# Side-chain chemistry at an antibody interface with a KTSC domain

The site on this bacterial KTSC domain-containing protein posed a problem of mixed chemistry. Its strands and loops placed nonpolar side chains among charged ones, so that a binder covering the former risked stripping water from the latter. The binder was an antibody Fv, numbered sequentially along each chain.

Target sequence: MPSSVIRRFVYCPDNCELWVEFTTGRRYVYSDVPEEVANTFRAAFSKGIYFNTRIRDRFPYREVQHEERNPQATHS

Starting design: VH: QVQLVQSGAEVKKPGASVKVSCKASGYTFTSYAISWVRQAPGQGLEWMGWIRPKDGKTNYAQKLQGRVTMTTDTSTSTAYMELRSLRSDDTAVYYCARGFGYISLGDTLWGRGTLVTVSS VL: DIQMTQSPSSVSASVGDRVTITCRASQGIGETLAWYQQKPGKAPKLLIYAADTLQSGVPSRFSGSGSGTDFTLTISSLQPEDFATYYCQQSKSGRRTFGGGTKVEIK

In silico complex, binder last:
């Protein structure tokens, strides 16, 4: 789990999924995130503090770039 | 080997229905929405809808409401798209695709496409 | 539904040219925009998602920009393998929509 500053995020309320991009360039999708949590996150004064305390350890997640299997894309 | 394998080409008459299958392998089927996209000959891409295998929730393109049904069978990791009351302008290649989960950021894995020809 | 107006519909260009393709959404979509490349007889290939994020394995000559309603795909130096049709797609709403496409042809 990264503890880096959040660069941006996208929330889809139809799917309850939250995509988060950190300033390190790492990207995660969090599942089963209720819309009320996402709205509070969006309104939070410190997005990093809210994420670390209310989201990070409360919802399933996976890292986006590790889902792609493309041997030619990983090293030439 | 992460892949989506689609059923074969079909020829249908106007007024009939077609059901295209899309079998997923190599990944956890219930963790990703399946989207369906079609392309008429010489034309652009047209998004048809998506389905969430986990709970069967769907969302369909406005112009296809009432004519399309998307389903899944999680025991066989297979998604289906059925288009009813076919017309000649439904002639197209039909693709299934998935992306980064249920979030709609873009589709990274595509089937090869299924040609459906609607002619008298 | 959110409509996507893509322009130009086609462009004739030479290897080495800088090519710019635009999409305009009928309402604000934030950064929920993807760009696809499609070659004849093939499924589309994702190039860019979240407006500016390059998909794994896509050459760095491709770049995306924009937010809200106006988006741009740029190919900084066109290569022979880049002659294809390009599509934008919005995904802000539950009903996604594609732009009409831009065919990039050899001059």
């Amino acid at each position: 789990m990264p503890s880096s500053v959040i660069r941006r995020f996208v929330y889809c309320p139809d799917n309850c999924e939250l995509w988060v991009e950190f300033t390190t360039g790492r990207r995660y999708v969090y599942s089963d995130v209720p819309e009320e949590v996402a709205n509070t996150f969006r309104a939070a004064f410190s997005k990093g503090i809210y994420f670390n305390t209310r989201i990070r350890d409360r919802f399933p997640y996976r890292e986006v770039q590790h889902e792609e299997r493309n041997p030619q894309a990983t090293h030439s | 080997q992460v892949q989506l394998v689609q059923s074969g080409a079909e020829v249908k008459k106007p007024g009939a229905s077609v059901k295209v299958s899309c079998k997923a392998s190599g990944y956890t089927f219930t963790s990703y929405a399946i989207s369906w996209v079609r392309q008429a000959p010489g034309q652009g891409l047209e998004w048809m809808g998506w389905i969430r295998p986990k709970d069967g929730k769907t969302n369909y393109a406005q112009k296809l409401q009432g004519r399309v049904t998307m389903t899944t069978d999680t025991s066989t990791s297979t998604a289906y798209m059925e288009l009813r009351s076919l017309r000649s302008d439904d002639t197209a290649v039909y693709y299934c695709a998935r992306g980064f989960g249920y979030i709609s950021l873009g589709d990274t894995l595509w089937g090869r496409g299924t040609l459906v020809t609607v002619s008298s | 539904d959110i409509q996507m107006t893509q322009s130009p519909s086609s462009v004739s260009a030479s290897v080495g040219d800088r090519v710019t393709i635009t999409c305009r959404a009928s309402q604000g979509i934030g950064e929920t925009l993807a760009w696809y490349q499609q070659k004849p007889g093939k499924a589309p290939k994702l190039l860019i998602y979240a407006a500016d994020t390059l998909q794994s394995g896509v050459p760095s000559r491709f770049s995306g920009s924009g937010s809200g309603t106006d988006f741009t795909l740029t190919i900084s130096s066109l290569q022979p393998e880049d002659f294809a049709t390009y599509y934008c797609q919005q995904s802000k709403s539950g009903r996604r929509t594609f732009g009409g496409g831009t065919k990039v042809e050899i001059k």

All structures and outcomes were computed predictions, untested by experiment. Each round modified the incumbent, the best design up to that point.

## Round 1: heavy G101E + light T32N

Applied to the starting design, heavy G101E + light T32N was predicted to disfavor binding. Heavy Gly101 had grazed target Glu17 and Arg62, and light Thr32 had grazed target Val10. The variant could not be placed reliably, and such marginal contacts did not explain the loss.

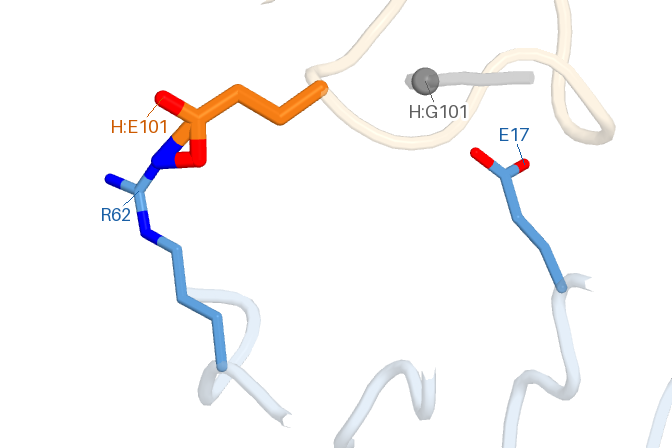
Heavy G101E near target Glu17 and Arg62, with the old side chain gray, the new one orange and target residues blue. Here and below, any dashes link polar atoms that lie close in one sampled model; the text goes by what most predictions agree on, which may be fewer bonds.

## Round 2: light A50E + Q55H + G94H

With light A50E + Q55H + G94H, the binder was expected to bind worse. Light Ala50 had rested against target Trp19 and hydrogen-bonded through its backbone to target Arg8, whereas the other positions were peripheral. No dependable pose emerged. Crowding a carboxylate against the indole may have been costly, although that substitution was not isolated.

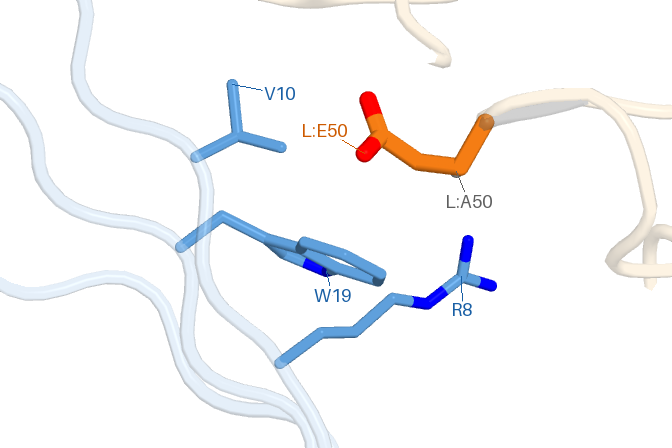
Light A50E, overlaid on the earlier pose, with target Arg8, Val10 and Trp19.

## Round 3: heavy Y32R + R52Y + light D52W

The binder was next modified through heavy Y32R + R52Y + light D52W, and its predicted affinity fell. Heavy Tyr32 had hydrogen-bonded to target Glu67, heavy Arg52 had brushed target Asp14 and Asn15, and light Asp52 had formed a salt bridge with target Arg8. Tryptophan could not preserve that ion pair, a possible cause, but the variant's placement was uncertain.

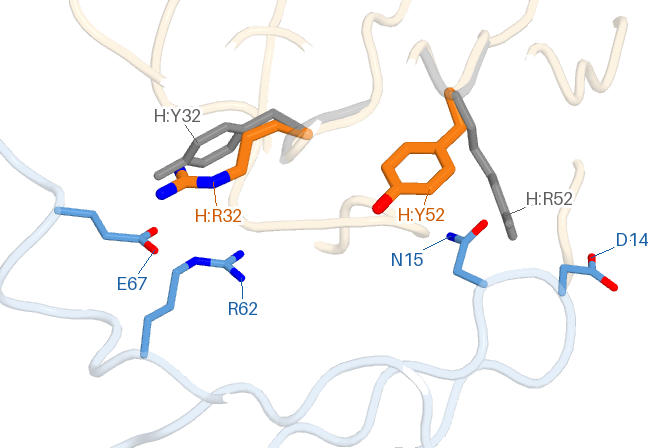
Heavy Y32R + R52Y, overlaid on the earlier pose, with target Asp14, Asn15, Arg62 and Glu67.

## Round 4: heavy I103K

Modelled affinity after heavy I103K stood below that of the incumbent, still the starting design. The isoleucine had lain against target Glu17, Trp19 and Val29, with a backbone hydrogen bond to Glu17. Lysine gave no reliable pose, suggesting that this partly nonpolar surface accommodated a charge poorly.

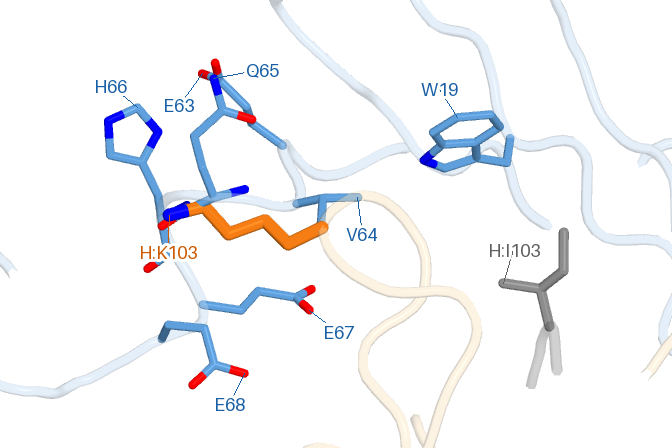
Heavy I103K, overlaid on the earlier pose, with target Trp19 and Glu63 through Glu68.

## Round 5: heavy F100L + light E31Q + T32N + T53V

Heavy F100L + light E31Q + T32N + T53V was predicted to strengthen binding and became the incumbent. In a shifted pose, heavy Leu100 kept contact with target Val64 but lost the backbone hydrogen bond to target Arg62. Light Gln31 gave up the salt bridge to target Arg8, and light Asn32 skimmed target Val10 and Tyr11. Light Val53 exchanged a hydrogen bond to Arg8 for packing against target Trp19 and Arg27. Nonpolar burial may have outweighed the polar losses, but no single substitution could be credited.

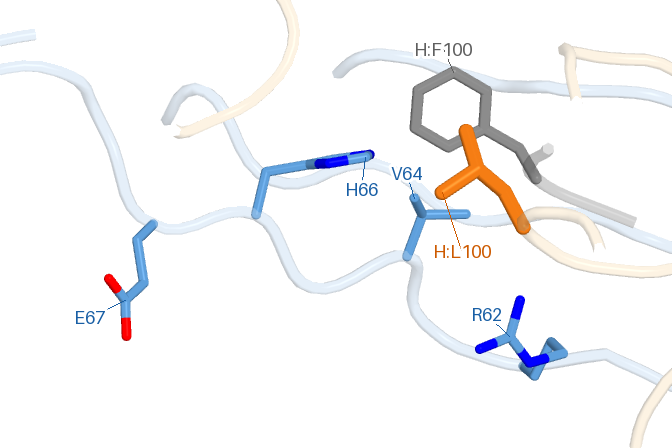
Heavy F100L with target Arg62, Val64, His66 and Glu67.

## Round 6: heavy L100F + light N32G + L54Y

Heavy L100F + light N32G + L54Y was a predicted loss for binding. The binder moved, and light Tyr54 and the backbone of light Phe62 reached target Arg69. Heavy Phe100 and light Gly32, however, made no lasting contact, so the new interactions apparently failed to repay those surrendered at target Val64, Val10 and Tyr11.

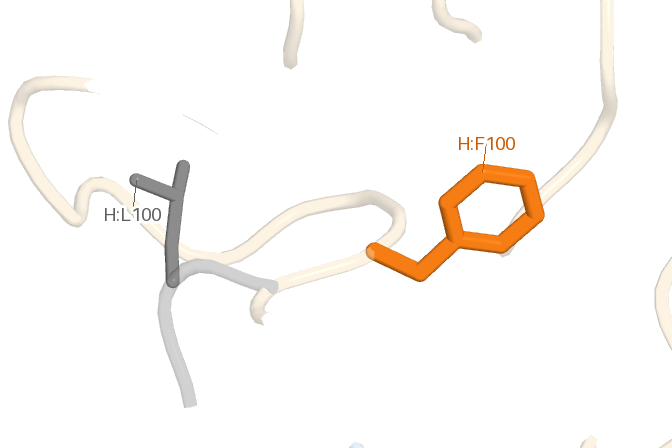
Heavy L100F, with the old binder superposed on the new pose.

## Round 7: heavy L100F + G101E + light K92S

Applied to the incumbent, heavy L100F + G101E + light K92S strongly disfavored modelled binding. Heavy Leu100 had packed against target Val64, while heavy Gly101 and light Lys92 had made only glancing contacts. Without a credible new pose, the size of the loss remained unexplained.

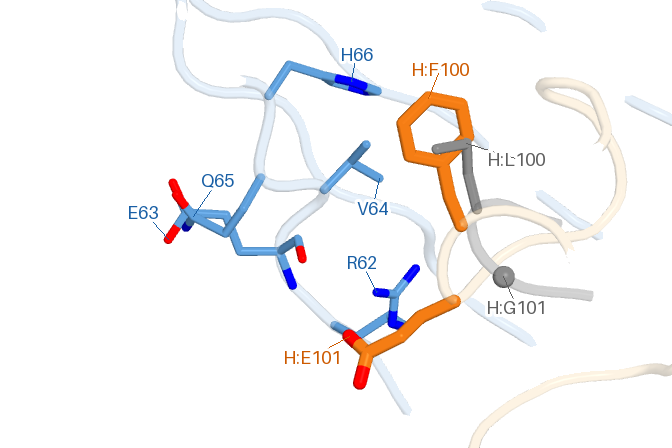
Heavy L100F + G101E, overlaid on the earlier pose, with target Arg62 through His66.

## Round 8: light G94Y

With light G94Y alone, the binder was expected to bind worse. Where glycine had grazed target Asp14, tyrosine packed against it and added a backbone hydrogen bond, while heavy Ile103 met target Asn15 in an altered pose. These gains did not account for the outcome.

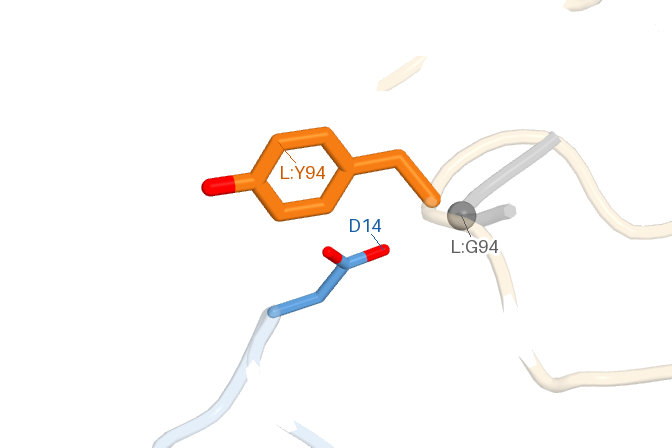
Light G94Y beside target Asp14, with the old binder superposed on the new pose.

## Round 9: heavy L105R

The binder was modified through heavy L105R, and its computed affinity fell. Leucine had rested on target Trp19, and the arginine variant had no trustworthy placement. A long, charged side chain was probably a poor replacement for a hydrocarbon against the indole.

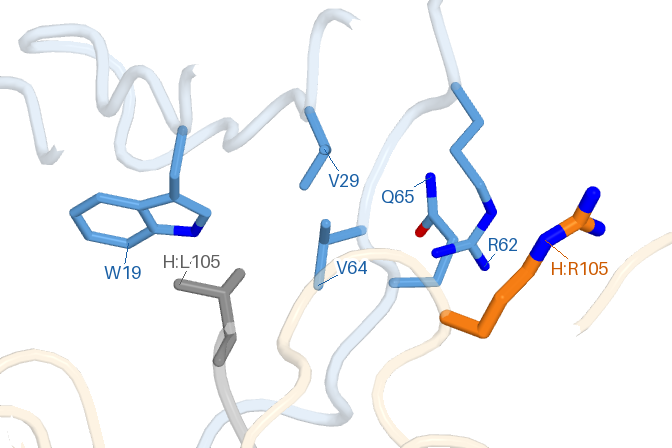
Heavy L105R, overlaid on the earlier pose, with target Trp19, Val29, Arg62, Val64 and Gln65.

## Round 10: heavy G101E + light K92S + G94Y

Predicted affinity after heavy G101E + light K92S + G94Y stood above that of the incumbent, and all three were retained. The pose changed: heavy Glu101 lay against target Gln65, light Ser92 brushed target Pro13, and light Tyr94 covered target Pro13 and Asp14 while hydrogen-bonding to target Glu35. Each substitution had already appeared in a losing variant, which suggested that their value depended on their neighbors and on the pose.

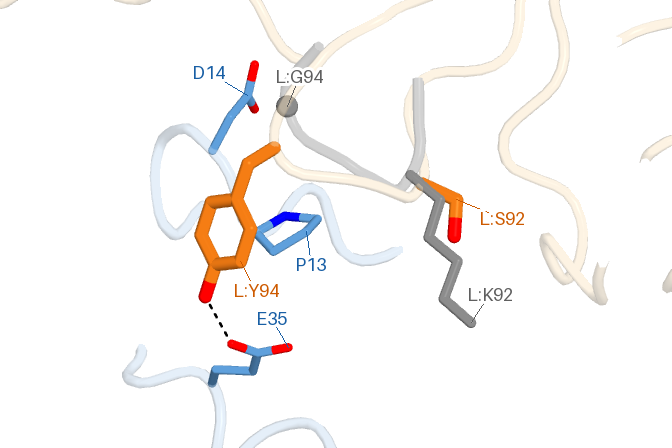
Light G94Y + K92S near target Pro13, Asp14 and Glu35, with the old binder superposed on the new pose.

## Round 11: light S92N + R96F

Light S92N + R96F was predicted to weaken binding greatly. Light Arg96 had formed a salt bridge with target Asp14, whereas light Ser92 had scarcely reached target Pro13. No reliable pose remained. Depriving the carboxylate of its partner was the likelier cause, though it was not tested separately.

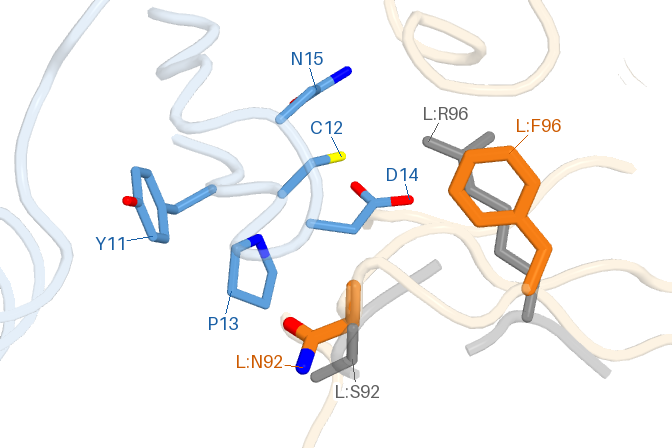
Light R96F + S92N, overlaid on the earlier pose, with target Tyr11 through Asn15.

## Round 12: heavy R98H + Y102S

Heavy R98H + Y102S was a computed gain for binding and was carried forward. Heavy Tyr102 had packed against target Glu17, Val29 and Arg62, yet serine made no persistent contact, nor did either residue at heavy position 98. Elsewhere, heavy Arg52 gained a salt bridge with target Asp32, so the benefit may have been indirect.

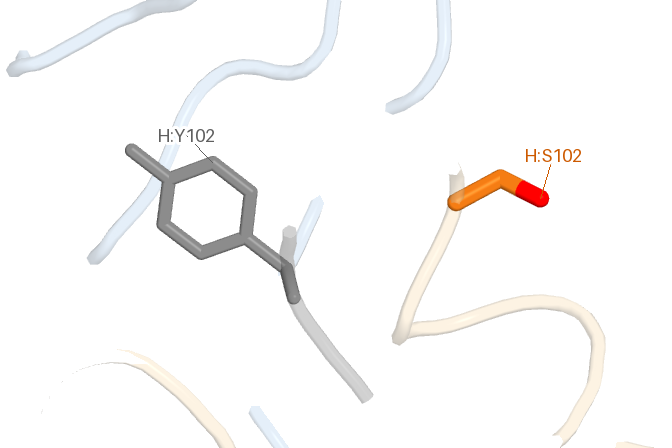
Heavy Y102S, with the old binder superposed on the new pose.

## Round 13: heavy I103F

Applied to the incumbent, heavy I103F favored predicted binding and was kept. Isoleucine by then only skimmed target Asn15, Glu17 and Arg62, whereas phenylalanine settled against target Val29, Arg62 and Val64. Heavy Ser104 gained contact with target Asn15, while heavy Glu101 lost its packing against target Gln65. The larger, flat ring plausibly covered a surface that isoleucine could not span.

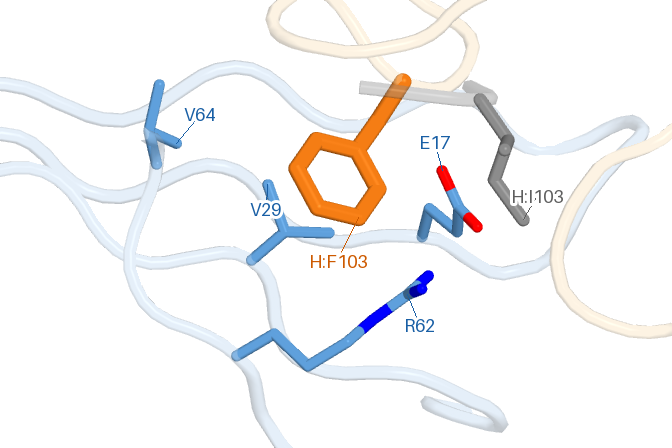
Heavy I103F with target Glu17, Val29, Arg62 and Val64.

## Round 14: heavy L105M + light S93P + Y94D

With heavy L105M + light S93P + Y94D, the binder was expected to bind far worse. Heavy Met105 preserved the packing against target Val10, Cys12 and Trp19, and light Pro93 stayed peripheral. Light Asp94 kept target Pro13 but lost target Asp14 and Glu35, possibly through repulsion between carboxylates. As the pose moved, the heavy chain gained hydrogen bonds to target Pro13 and Asn15, but heavy Trp50 lost its packing against Asn15 and light Asn32 its bond to the target Tyr11 backbone.

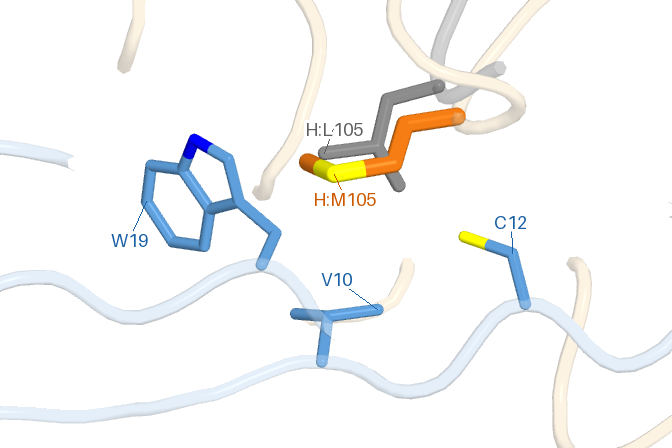
Heavy L105M with target Val10, Cys12 and Trp19.

## Round 15: heavy F103I + light Q31E

The binder was modified through heavy F103I + light Q31E, and its modelled affinity fell. Of the ring's partners, heavy Ile103 retained only target Val64. Light Glu31 still lay against target Arg8 but lost the hydrogen bond and formed no salt bridge, and heavy Leu105 ceased packing against target Cys12. The result agreed with round 13, although either substitution could have contributed.

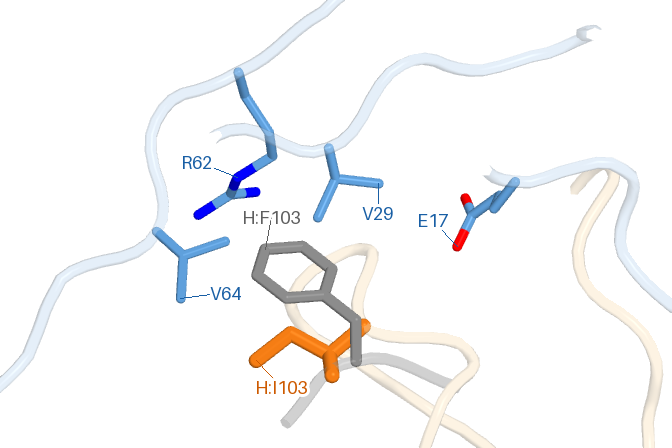
Heavy F103I with target Glu17, Val29, Arg62 and Val64.

## Round 16: heavy G26F + S31A + light N32D + Y94W

Heavy G26F + S31A + light N32D + Y94W was predicted to weaken binding severely. The heavy positions had made little or no contact, but light Asn32 had hydrogen-bonded to the target Tyr11 backbone and light Tyr94 to target Glu35. Removing the amide donor and the phenolic hydroxyl may have broken these bonds, though no dependable pose was available to show it.

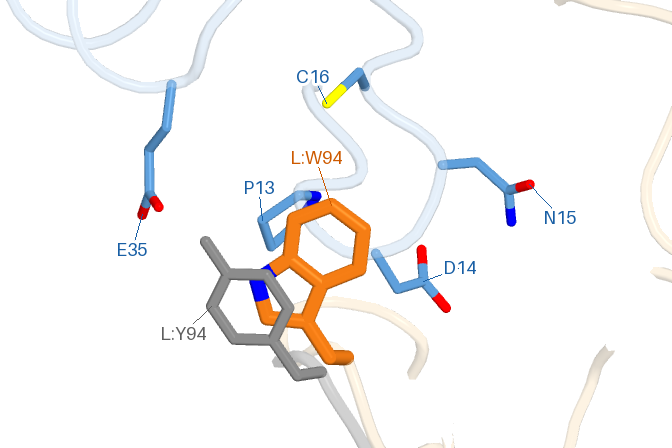
Light Y94W, overlaid on the earlier pose, with target Pro13 through Cys16 and Glu35.

## The resulting design

The best design arose in round 13 and carried heavy R98H + F100L + G101E + Y102S + I103F and light E31Q + T32N + T53V + K92S + G94Y. It was predicted to bind far better than the start, with a confidently modelled interface.

Final design: VH: QVQLVQSGAEVKKPGASVKVSCKASGYTFTSYAISWVRQAPGQGLEWMGWIRPKDGKTNYAQKLQGRVTMTTDTSTSTAYMELRSLRSDDTAVYYCAHGLESFSLGDTLWGRGTLVTVSS VL: DIQMTQSPSSVSASVGDRVTITCRASQGIGQNLAWYQQKPGKAPKLLIYAADVLQSGVPSRFSGSGSGTDFTLTISSLQPEDFATYYCQQSSSYRRTFGGGTKVEIK

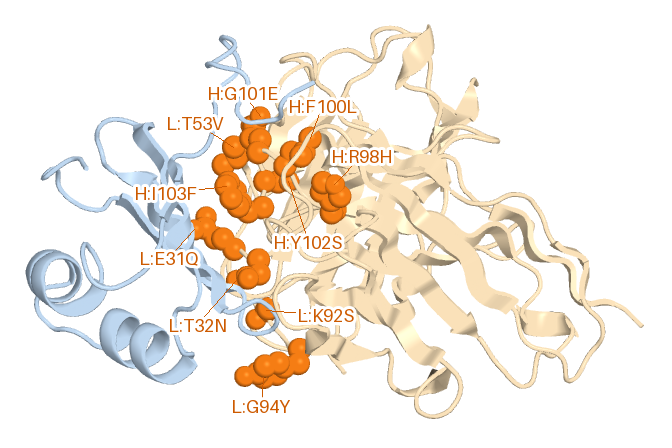
The final complex, with the target pale blue, the binder pale orange and side chains that differ from the start as orange spheres.

## What the target asked of a binder

The predictions favored nonpolar side chains over the target's strands. An aromatic ring at heavy position 103 covered target Val29, Arg62 and Val64, and heavy Leu105 covered target Val10, Cys12 and Trp19. Light Tyr49, Ala50 and Val53 also gathered around that tryptophan.

Around this core, the favored design supplied matched polar partners. Light Gln31 and Asp52 engaged target Arg8, and the amide of light Asn32 met the target Tyr11 backbone. Among the target's acids, Asp14 paired with light Arg96 and heavy Trp50, Glu17 with heavy Ser104, Asp32 with heavy Lys54, and Glu35 with light Tyr94, a residue favored only in combination.

The predictions argued most directly against positive charge at heavy positions 103 and 105. Less certainly, because the substitutions came in groups, they disfavored acids at light positions 32, 50 and 94, a return to phenylalanine at heavy position 100, and removal of the salt bridges made by light Asp52 and Arg96.